The target is a DUF2808 domain-containing protein from Cyanobacteriota.

Target sequence: MIRFQRLFAATLGVATSLALAPGMLVPSVEASPEPLMAQADAMDQVDATDIPCTKLQEVTTGETEVRKRIQNRVVARSNWHTDFLVPNSPEFDYYVALVTVENTGPYHLDIHLRLPQGGSEPAFSGRADVEAGTTYVIPFQSPTGRHPAVVNARLGGVNGNYYSISVAACES

Starting binder: MKKTLIMPIPTPKGFLKLAFIIEGNQVIAVIKNISKEEAKEVDEATKKFFKEEFPKLSEEEKMKFKLALKMALEKISE

The predicted pose of the binder on its target:
């Protein structure tokens, strides 16, 4: 797994050297630090690299990322639904959907969690006008803490627009 | 109340903007290309957000933020 490193922290070691003598070559105490330095300190507070996440397989293809063309049909079913299988173990606390759109336009996404015994729970709903090339990263969870069998993503928009979608399940 | 954080992320291909939108119990990260000039403008807002707003988030919101950042950075690294 490739992890985004805190390059600025490794480069400068700024946090620990702030207590050092005045006049250091990297005066980290100065008000105009490099953008990377400011983000290094903040990113340490929000590091989640130790949280295990598993990419889920789409039920039809077995792929973990699926590219789809929106098809709004009157006679045939619309192809808005994509189902991802959730393993029975381990227990997952959170899920993350990643959606990349290829075409500018309106999109709407509803995510439901399908329970093994039947029924489903709403987990996310959102609408946006999206610019081509944008990726959305959307964490969500079961509203009841139950372990679903399927993550169902219903994504609609302008007929003929393309997007890609994947879902990960995370143990935290 | 809607909160927004924008972070510039340097990559070999240029700069990406990682925008977090926090509203209700939802946290969404959005990845877009940005210019080097735009990247400089967002750094001060980043400092302010982590000092003043992030500590006020619920534990659930903080976890969603952490996971969104993790998965966004992994996506950027592909």
């Amino acid at each position: 797994m490739i992890r985004f490193q805190r390059l600025f922290a490794a480069t400068l070691g700024v946090a620990t050297s702030l207590a050092l003598a005045p006049g250091m070559l990297v005066p980290s105490v100065e008000a105009s630090p490099e953008p990377l330095m400011a983000q290094a300190d903040a990113m340490d507070q929000v590091d989640a690299t130790d949280i295990p996440c598993t990419k889920l397989q789409e039920v039809t293809t077995g792929e973990t990322e699926v590219r789809k063309r929106i098809q709004n049909r009157v006679v045939a079913r619309s192809n808005w639904h994509t189902d991802f299988l959730v393993p029975n173990s381990p227990e997952f606390d959170y899920y993350v959907a990643l959606v990349t759109v290829e075409n500018t336009g309106p999109y709407h996404l509803d995510i439901h969690l399908r329970l093994p015994q039947g029924g489903s729970e709403p987990a996310f709903s959102g609408r946006a006008d999206v610019e081509a090339g944008t990726t959305y990263v959307i964490p969500f969870q079961s509203p009841t803490g139950r372990h679903p069998a399927v993550v169902n993503a219903r994504l609609g928009g302008v007929n003929g627009n393309y997007y890609s979608i994947s879902v990960a399940a995370c143990e935290s | 109340m809607k909160k927004t954080l924008i972070m510039p992320i340097p990559t070999p291909k240029g700069f990406l903007k990682l925008a977090f939108i926090i509203e209700g119990n939802q946290v969404i990260a959005v990845i877009k290309n940005i210019s080097k000039e735009e990247a400089k403008e967002v750094d001060e807002a980043t400092k302010k957000f982590f000092k003043e707003e992030f500590p006020k988030l619920s534990e659930e919101e903080k976890m969603k933020f952490k996971l969104a950042l993790k998965m966004a950075l992994e996506k950027i690294s592909e």

All structures here are modelled, so read every effect on binding as a prediction.

## Round 1

Q: Binder F50, in helix 1, packs against target A42 and V46. In helix 2, binder L67 rests on target I51, Y94 and C170, while S77 has no steady partner. Would you expect F50V, L67K and S77Y to loosen the binder's hold?

A: Yes, it is predicted to loosen, so the starting design remains the baseline. The binder shifts, V50 only grazes the target, and Y77 finds no partner. K67 keeps target Y94 and forms a salt bridge with D93, which probably cannot repay the lost hydrophobic packing.

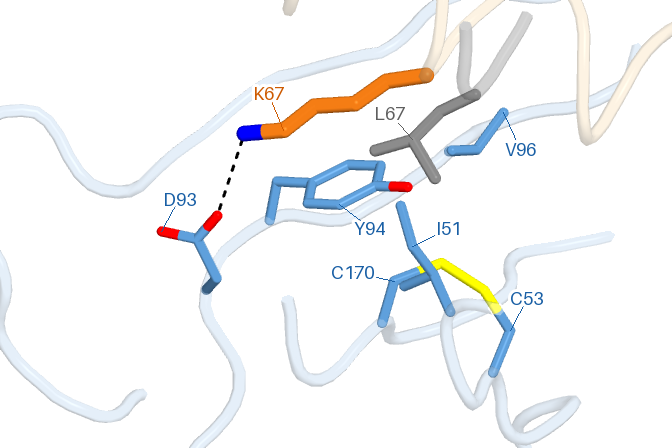
L67K near target I51, D93, Y94 and C170, with the old side chain gray, the new one orange and target residues blue. Throughout, dashed lines are the polar contacts of just the one model drawn; the description keeps to bonds found in a majority of the models.

## Round 2

Q: Binder M7 grazes target M43, E60 grazes target Y94 and Q141, and A68 packs on target P139. In your view, are M7F, E60A and A68T together a gain or a loss?

A: Seemingly a large loss in predicted binding, and they are dropped. The pose shifts, with F7 and A60 making only faint contact. T68 touches target V137 as well as P139. Its branched side chain may crowd this spot, though no mutation is tested separately.

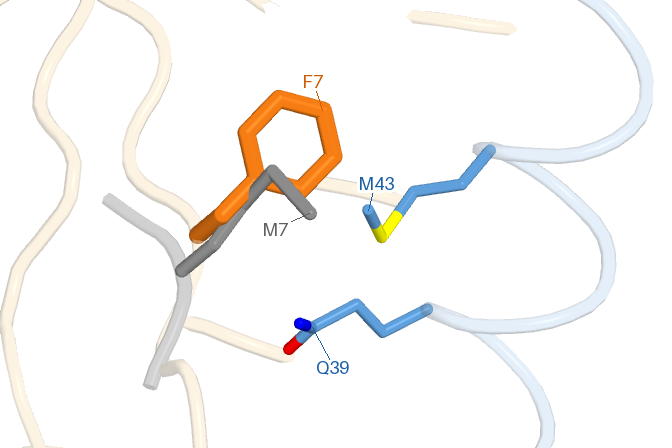
M7F beside target Q39 and M43.

## Round 3

Q: Binder F15, in strand 2, has no steady target contact. How does F15Y affect the thermodynamic favourability of binding?

A: It is computed to be essentially unaffected, and the baseline stays. In a shifted pose, Y15 packs on target P33 and L36 and hydrogen-bonds to the backbone of E34. These additions bring no evident benefit, perhaps because that target segment is flexible.

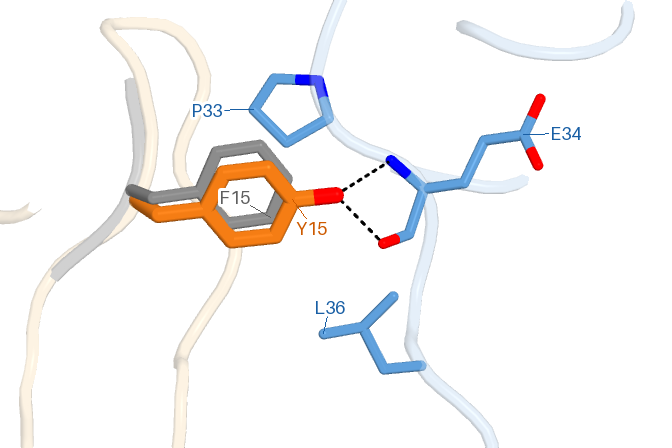
F15Y near target P33, E34 and L36, with the old binder laid onto the new pose.

## Round 4

Q: Binder M7 brushes target M43, V30 packs on target Y136, and K64 lies against target Y94, P139 and Q141. Would M7T, V30L and K64F be a gain or a loss?

A: Neither one, by prediction, so they are not kept. The binder shifts, T7 loses contact, and L30 still meets target Y136. F64 keeps the lysine's partners and adds target F140, suggesting that a ring can replace lysine's long hydrocarbon stem here.

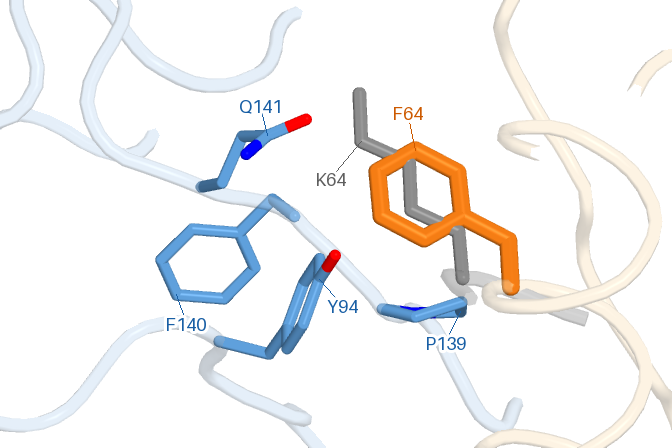
K64F with target Y94, P139, F140 and Q141.

## Round 5

Q: Binder A72, in helix 2, lightly touches target V137. Would you expect A72L to loosen the hold?

A: Yes, the modelled hold weakens, and the mutation is discarded. L72 finds no steady partner, and the shifted binder loses the packing of L69 on target V46 and K70 on target A48. The bulkier side chain may push the helix out of place.

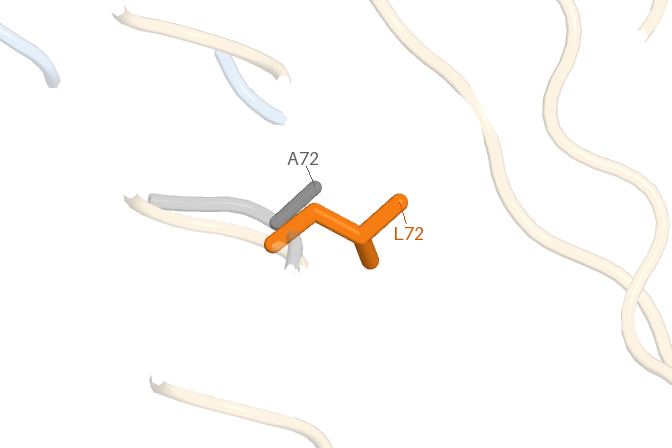
A72L, with the old binder laid onto the new pose and no target residue close enough to draw.

## Round 6

Q: Binder A29, in strand 3, packs on target V137, and their backbones share a hydrogen bond. Do you judge A29N a gain or a loss?

A: Seemingly a severe loss in predicted binding, so alanine stays. No reliable bound arrangement emerges. A larger, polar side chain probably fits poorly against valine and disturbs the pairing of the two strands.

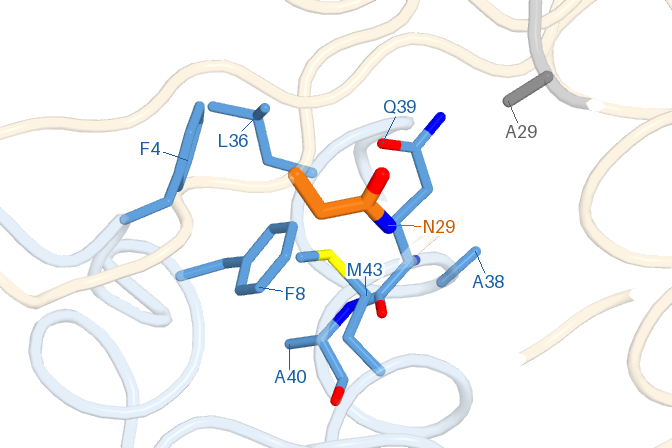
A29N laid onto the earlier design's pose, with target residues including F4, L36, Q39 and M43.

## Round 7

Q: Binder E60 just reaches target Y94 and Q141. How does E60I affect the favourability of binding?

A: It is predicted to go up, and this becomes the baseline. I60 touches the same pair just as lightly, so its own contacts do not explain the gain. Elsewhere, binder F15, T46 and L73 now pack on target L36, A38 and M43, respectively.

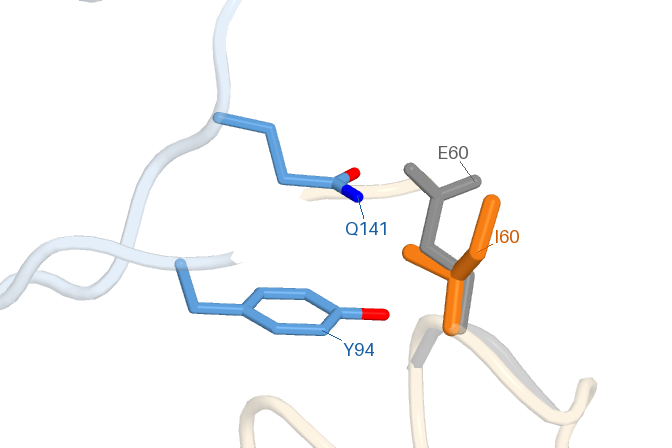
E60I beside target Y94 and Q141.

## Round 8

Q: Binder I9 skims target Q39, F15 now rests on target L36, and V27 skims target V137, I138 and P139. Would I9L, F15L and V27F be a gain or a loss?

A: A predicted loss, and the baseline stands. L9 packs on target Q39 and F27 on P139, but L15 has no steady partner and binder M63 leaves target S172. A ring at 27 might crowd the paired strands, though any of the three could be responsible.

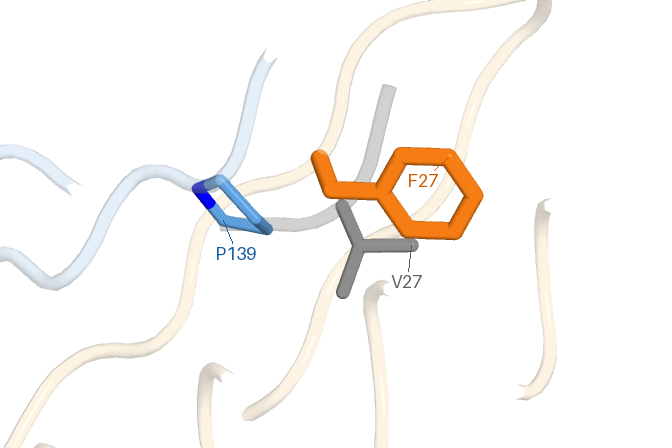
V27F next to target P139, with the old binder laid onto the new pose.

## Round 9

Q: Binder V30, in strand 3, sits against target Y136. Would you expect V30I to loosen the hold?

A: No, the predicted hold is about the same, and valine is retained. The pose shifts and binder F15 leaves target L36, but I30 keeps the tyrosine contact. As leucine did too, this site seems to accept several aliphatic shapes.

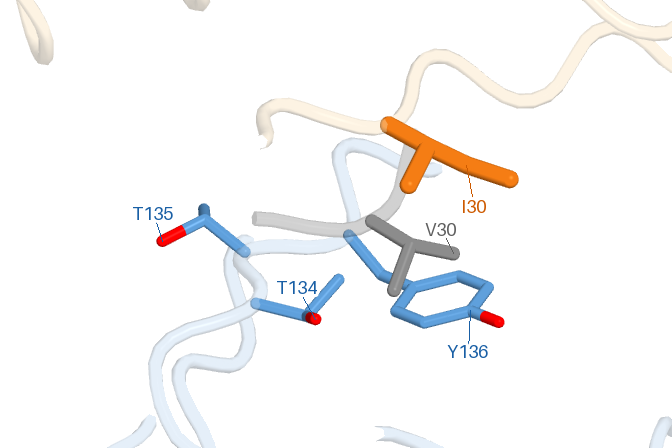
V30I alongside target T134, T135 and Y136.

## Round 10

Q: Binder I9 grazes target Q39, L67 packs on target I51, Y94 and C170, and E78 lies near the like-charged target E65. Would you call I9F, L67A and E78Q a gain or a loss?

A: Seemingly a loss in computed binding, and none is kept. F9 packs on target Q39 and Q78 removes the like-charge pairing, but A67 gives up leucine's partners and only brushes target V96. Together with round 1, this suggests that 67 needs hydrophobic bulk.

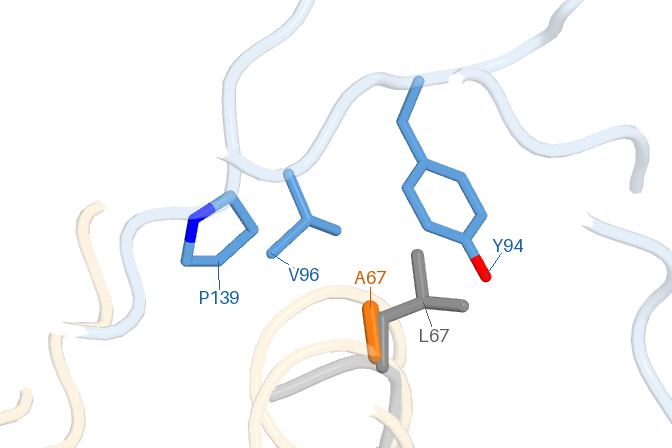
L67A near target Y94, V96 and P139, with the old binder laid onto the new pose.

## Round 11

Q: Binder F50 packs on target A42, Q45 and V46, and A68 on target P139. Binder K75 forms a salt bridge with target E65 and leans on L98. How do F50E, A68F and K75L affect the favourability of binding?

A: It is predicted to fall sharply, so the baseline is unchanged. The complex cannot be modelled with confidence. Plausible causes are a charge on a largely nonpolar patch at 50, crowding at 68 and the lost salt bridge at 75.

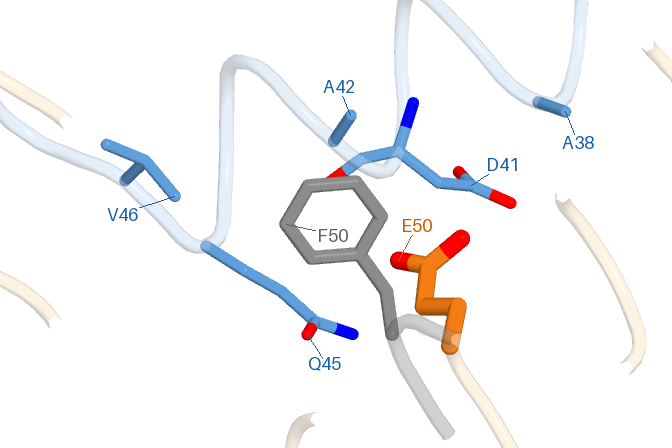
F50E laid onto the earlier design's pose, near target D41, A42, Q45 and V46.

## Round 12

Q: Binder P10 packs on target L36, loop residue E41 has no steady partner, and M71 lies on target C53, V96 and L98. Would P10E, E41N and M71F be a gain or a loss?

A: A predicted gain, and all three join the baseline. E10 merely grazes target L7, and N41 remains unengaged. F71 keeps methionine's partners and adds target A168 and C170. The ring probably covers this hydrophobic sheet face better, though its effect is not isolated. In the shifted pose, binder K75 trades target E65 and L98 for T135.

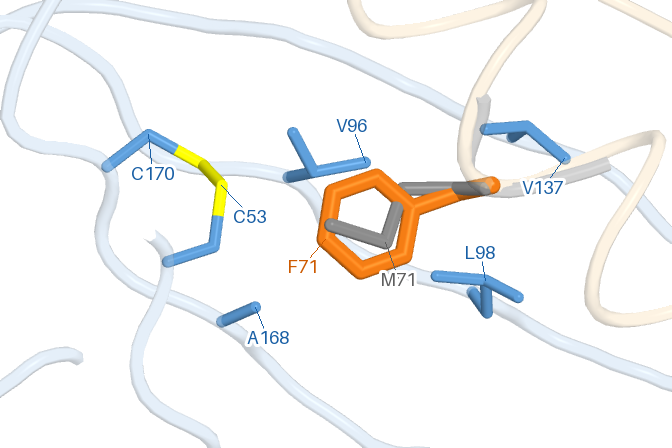
M71F among target C53, V96, L98, A168 and C170.

## Round 13

Q: Binder I6 has no steady partner, M7 now packs on target F4 and M43, and S77 brushes target I2. Would you expect I6T, M7D and S77A to loosen the hold?

A: Yes, it is expected to loosen, and they are dropped. T6 grazes target L12, D7 and A77 lack steady contacts, and the binder shifts, parting its I28 from target Y136. Threonine at 7 was tolerated in round 4, so aspartate's charge or a weakened strand 1 may matter more than losing methionine.

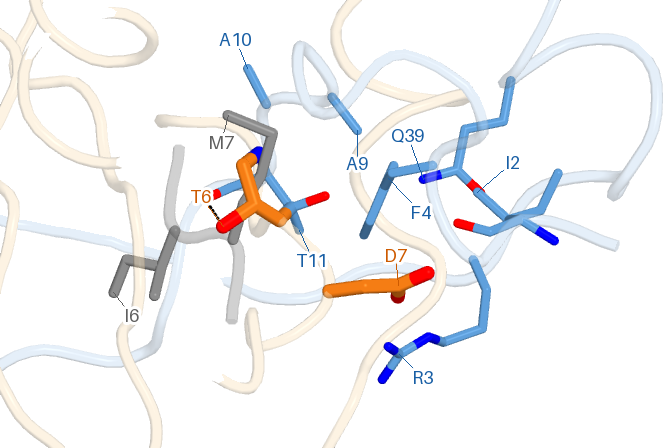
I6T and M7D near target F4, T11 and Q39, with the old binder laid onto the new pose.

## Round 14

Q: In the current baseline, binder F15 again lacks a steady partner. Is F15Y a gain or a loss here, in your view?

A: Seemingly neither, a wash by prediction, so it is not adopted. The pose shifts, but Y15 makes no lasting contact, and its hydroxyl apparently adds nothing.

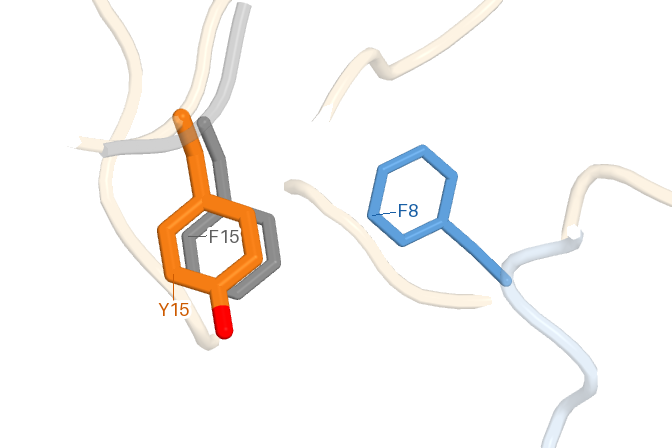
F15Y with target F8.

## Round 15

Q: Binder F15 is unengaged, T46 grazes target Q39, and M63 packs on target I51, Y94 and S172. How do F15Y, T46V and M63K affect the favourability of binding?

A: It is computed to rise, and all three are kept. Y15 stays unengaged, binder V46 skims target Q39 and A42, and K63 retains target Y94 and S172 but not I51. The pose shifts, and binder K32 loses its salt bridge to target E131. These contacts do not explain the gain, though F15Y alone was neutral, which points toward the other two.

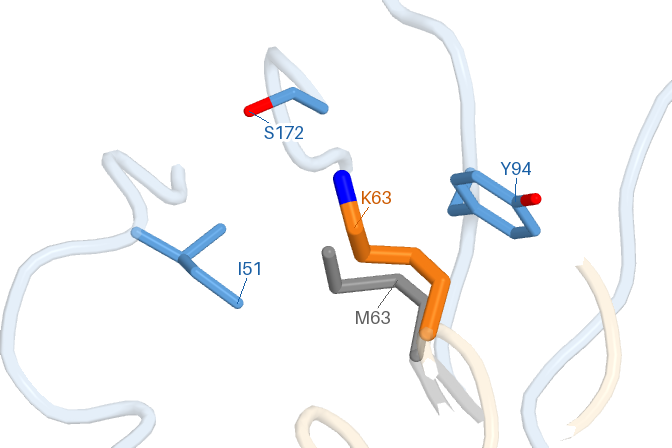
M63K near target I51, Y94 and S172.

## What the predictions favour

The best design carries P10E, F15Y, E41N, T46V, E60I, M63K and M71F. It is predicted to bind far better than the start, with a confidently modelled interface.

Final binder: MKKTLIMPIETPKGYLKLAFIIEGNQVIAVIKNISKEEAKNVDEAVKKFFKEEFPKLSEIEKKKFKLALKFALEKISE

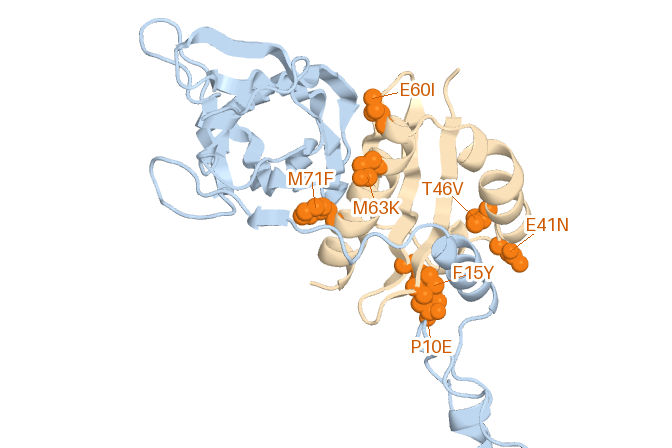
The final complex, with the target pale blue, the binder pale orange and side chains that differ from the start as orange spheres.

The predictions favour a binder strand that pairs with the target's, through backbone hydrogen bonds from A29 to target V137 and I31 to target T135. Position 29 does best small and nonpolar. Binder I28 covers target F124, Y136 and I138, while valine, isoleucine or leucine can serve at 30.

Helix 2 supplies hydrophobic bulk, with L67 on target I51, Y94, V96 and C170, and F71 on target C53, V96, L98, A168 and C170. Alanine is favoured at 68 and 72, and lysine's long stem suits 63 and 64, beside target Y94. In helix 1, aromatic F50 and F54 pack against target V46.

Avoid asparagine at 29 and leucine at 72, each predicted to weaken binding on its own. Enlarging 68, or shrinking or charging 50 or 67, also looks unfavourable, though that evidence comes from combined mutations. Salt bridges appear secondary, since two improved designs each gave one up.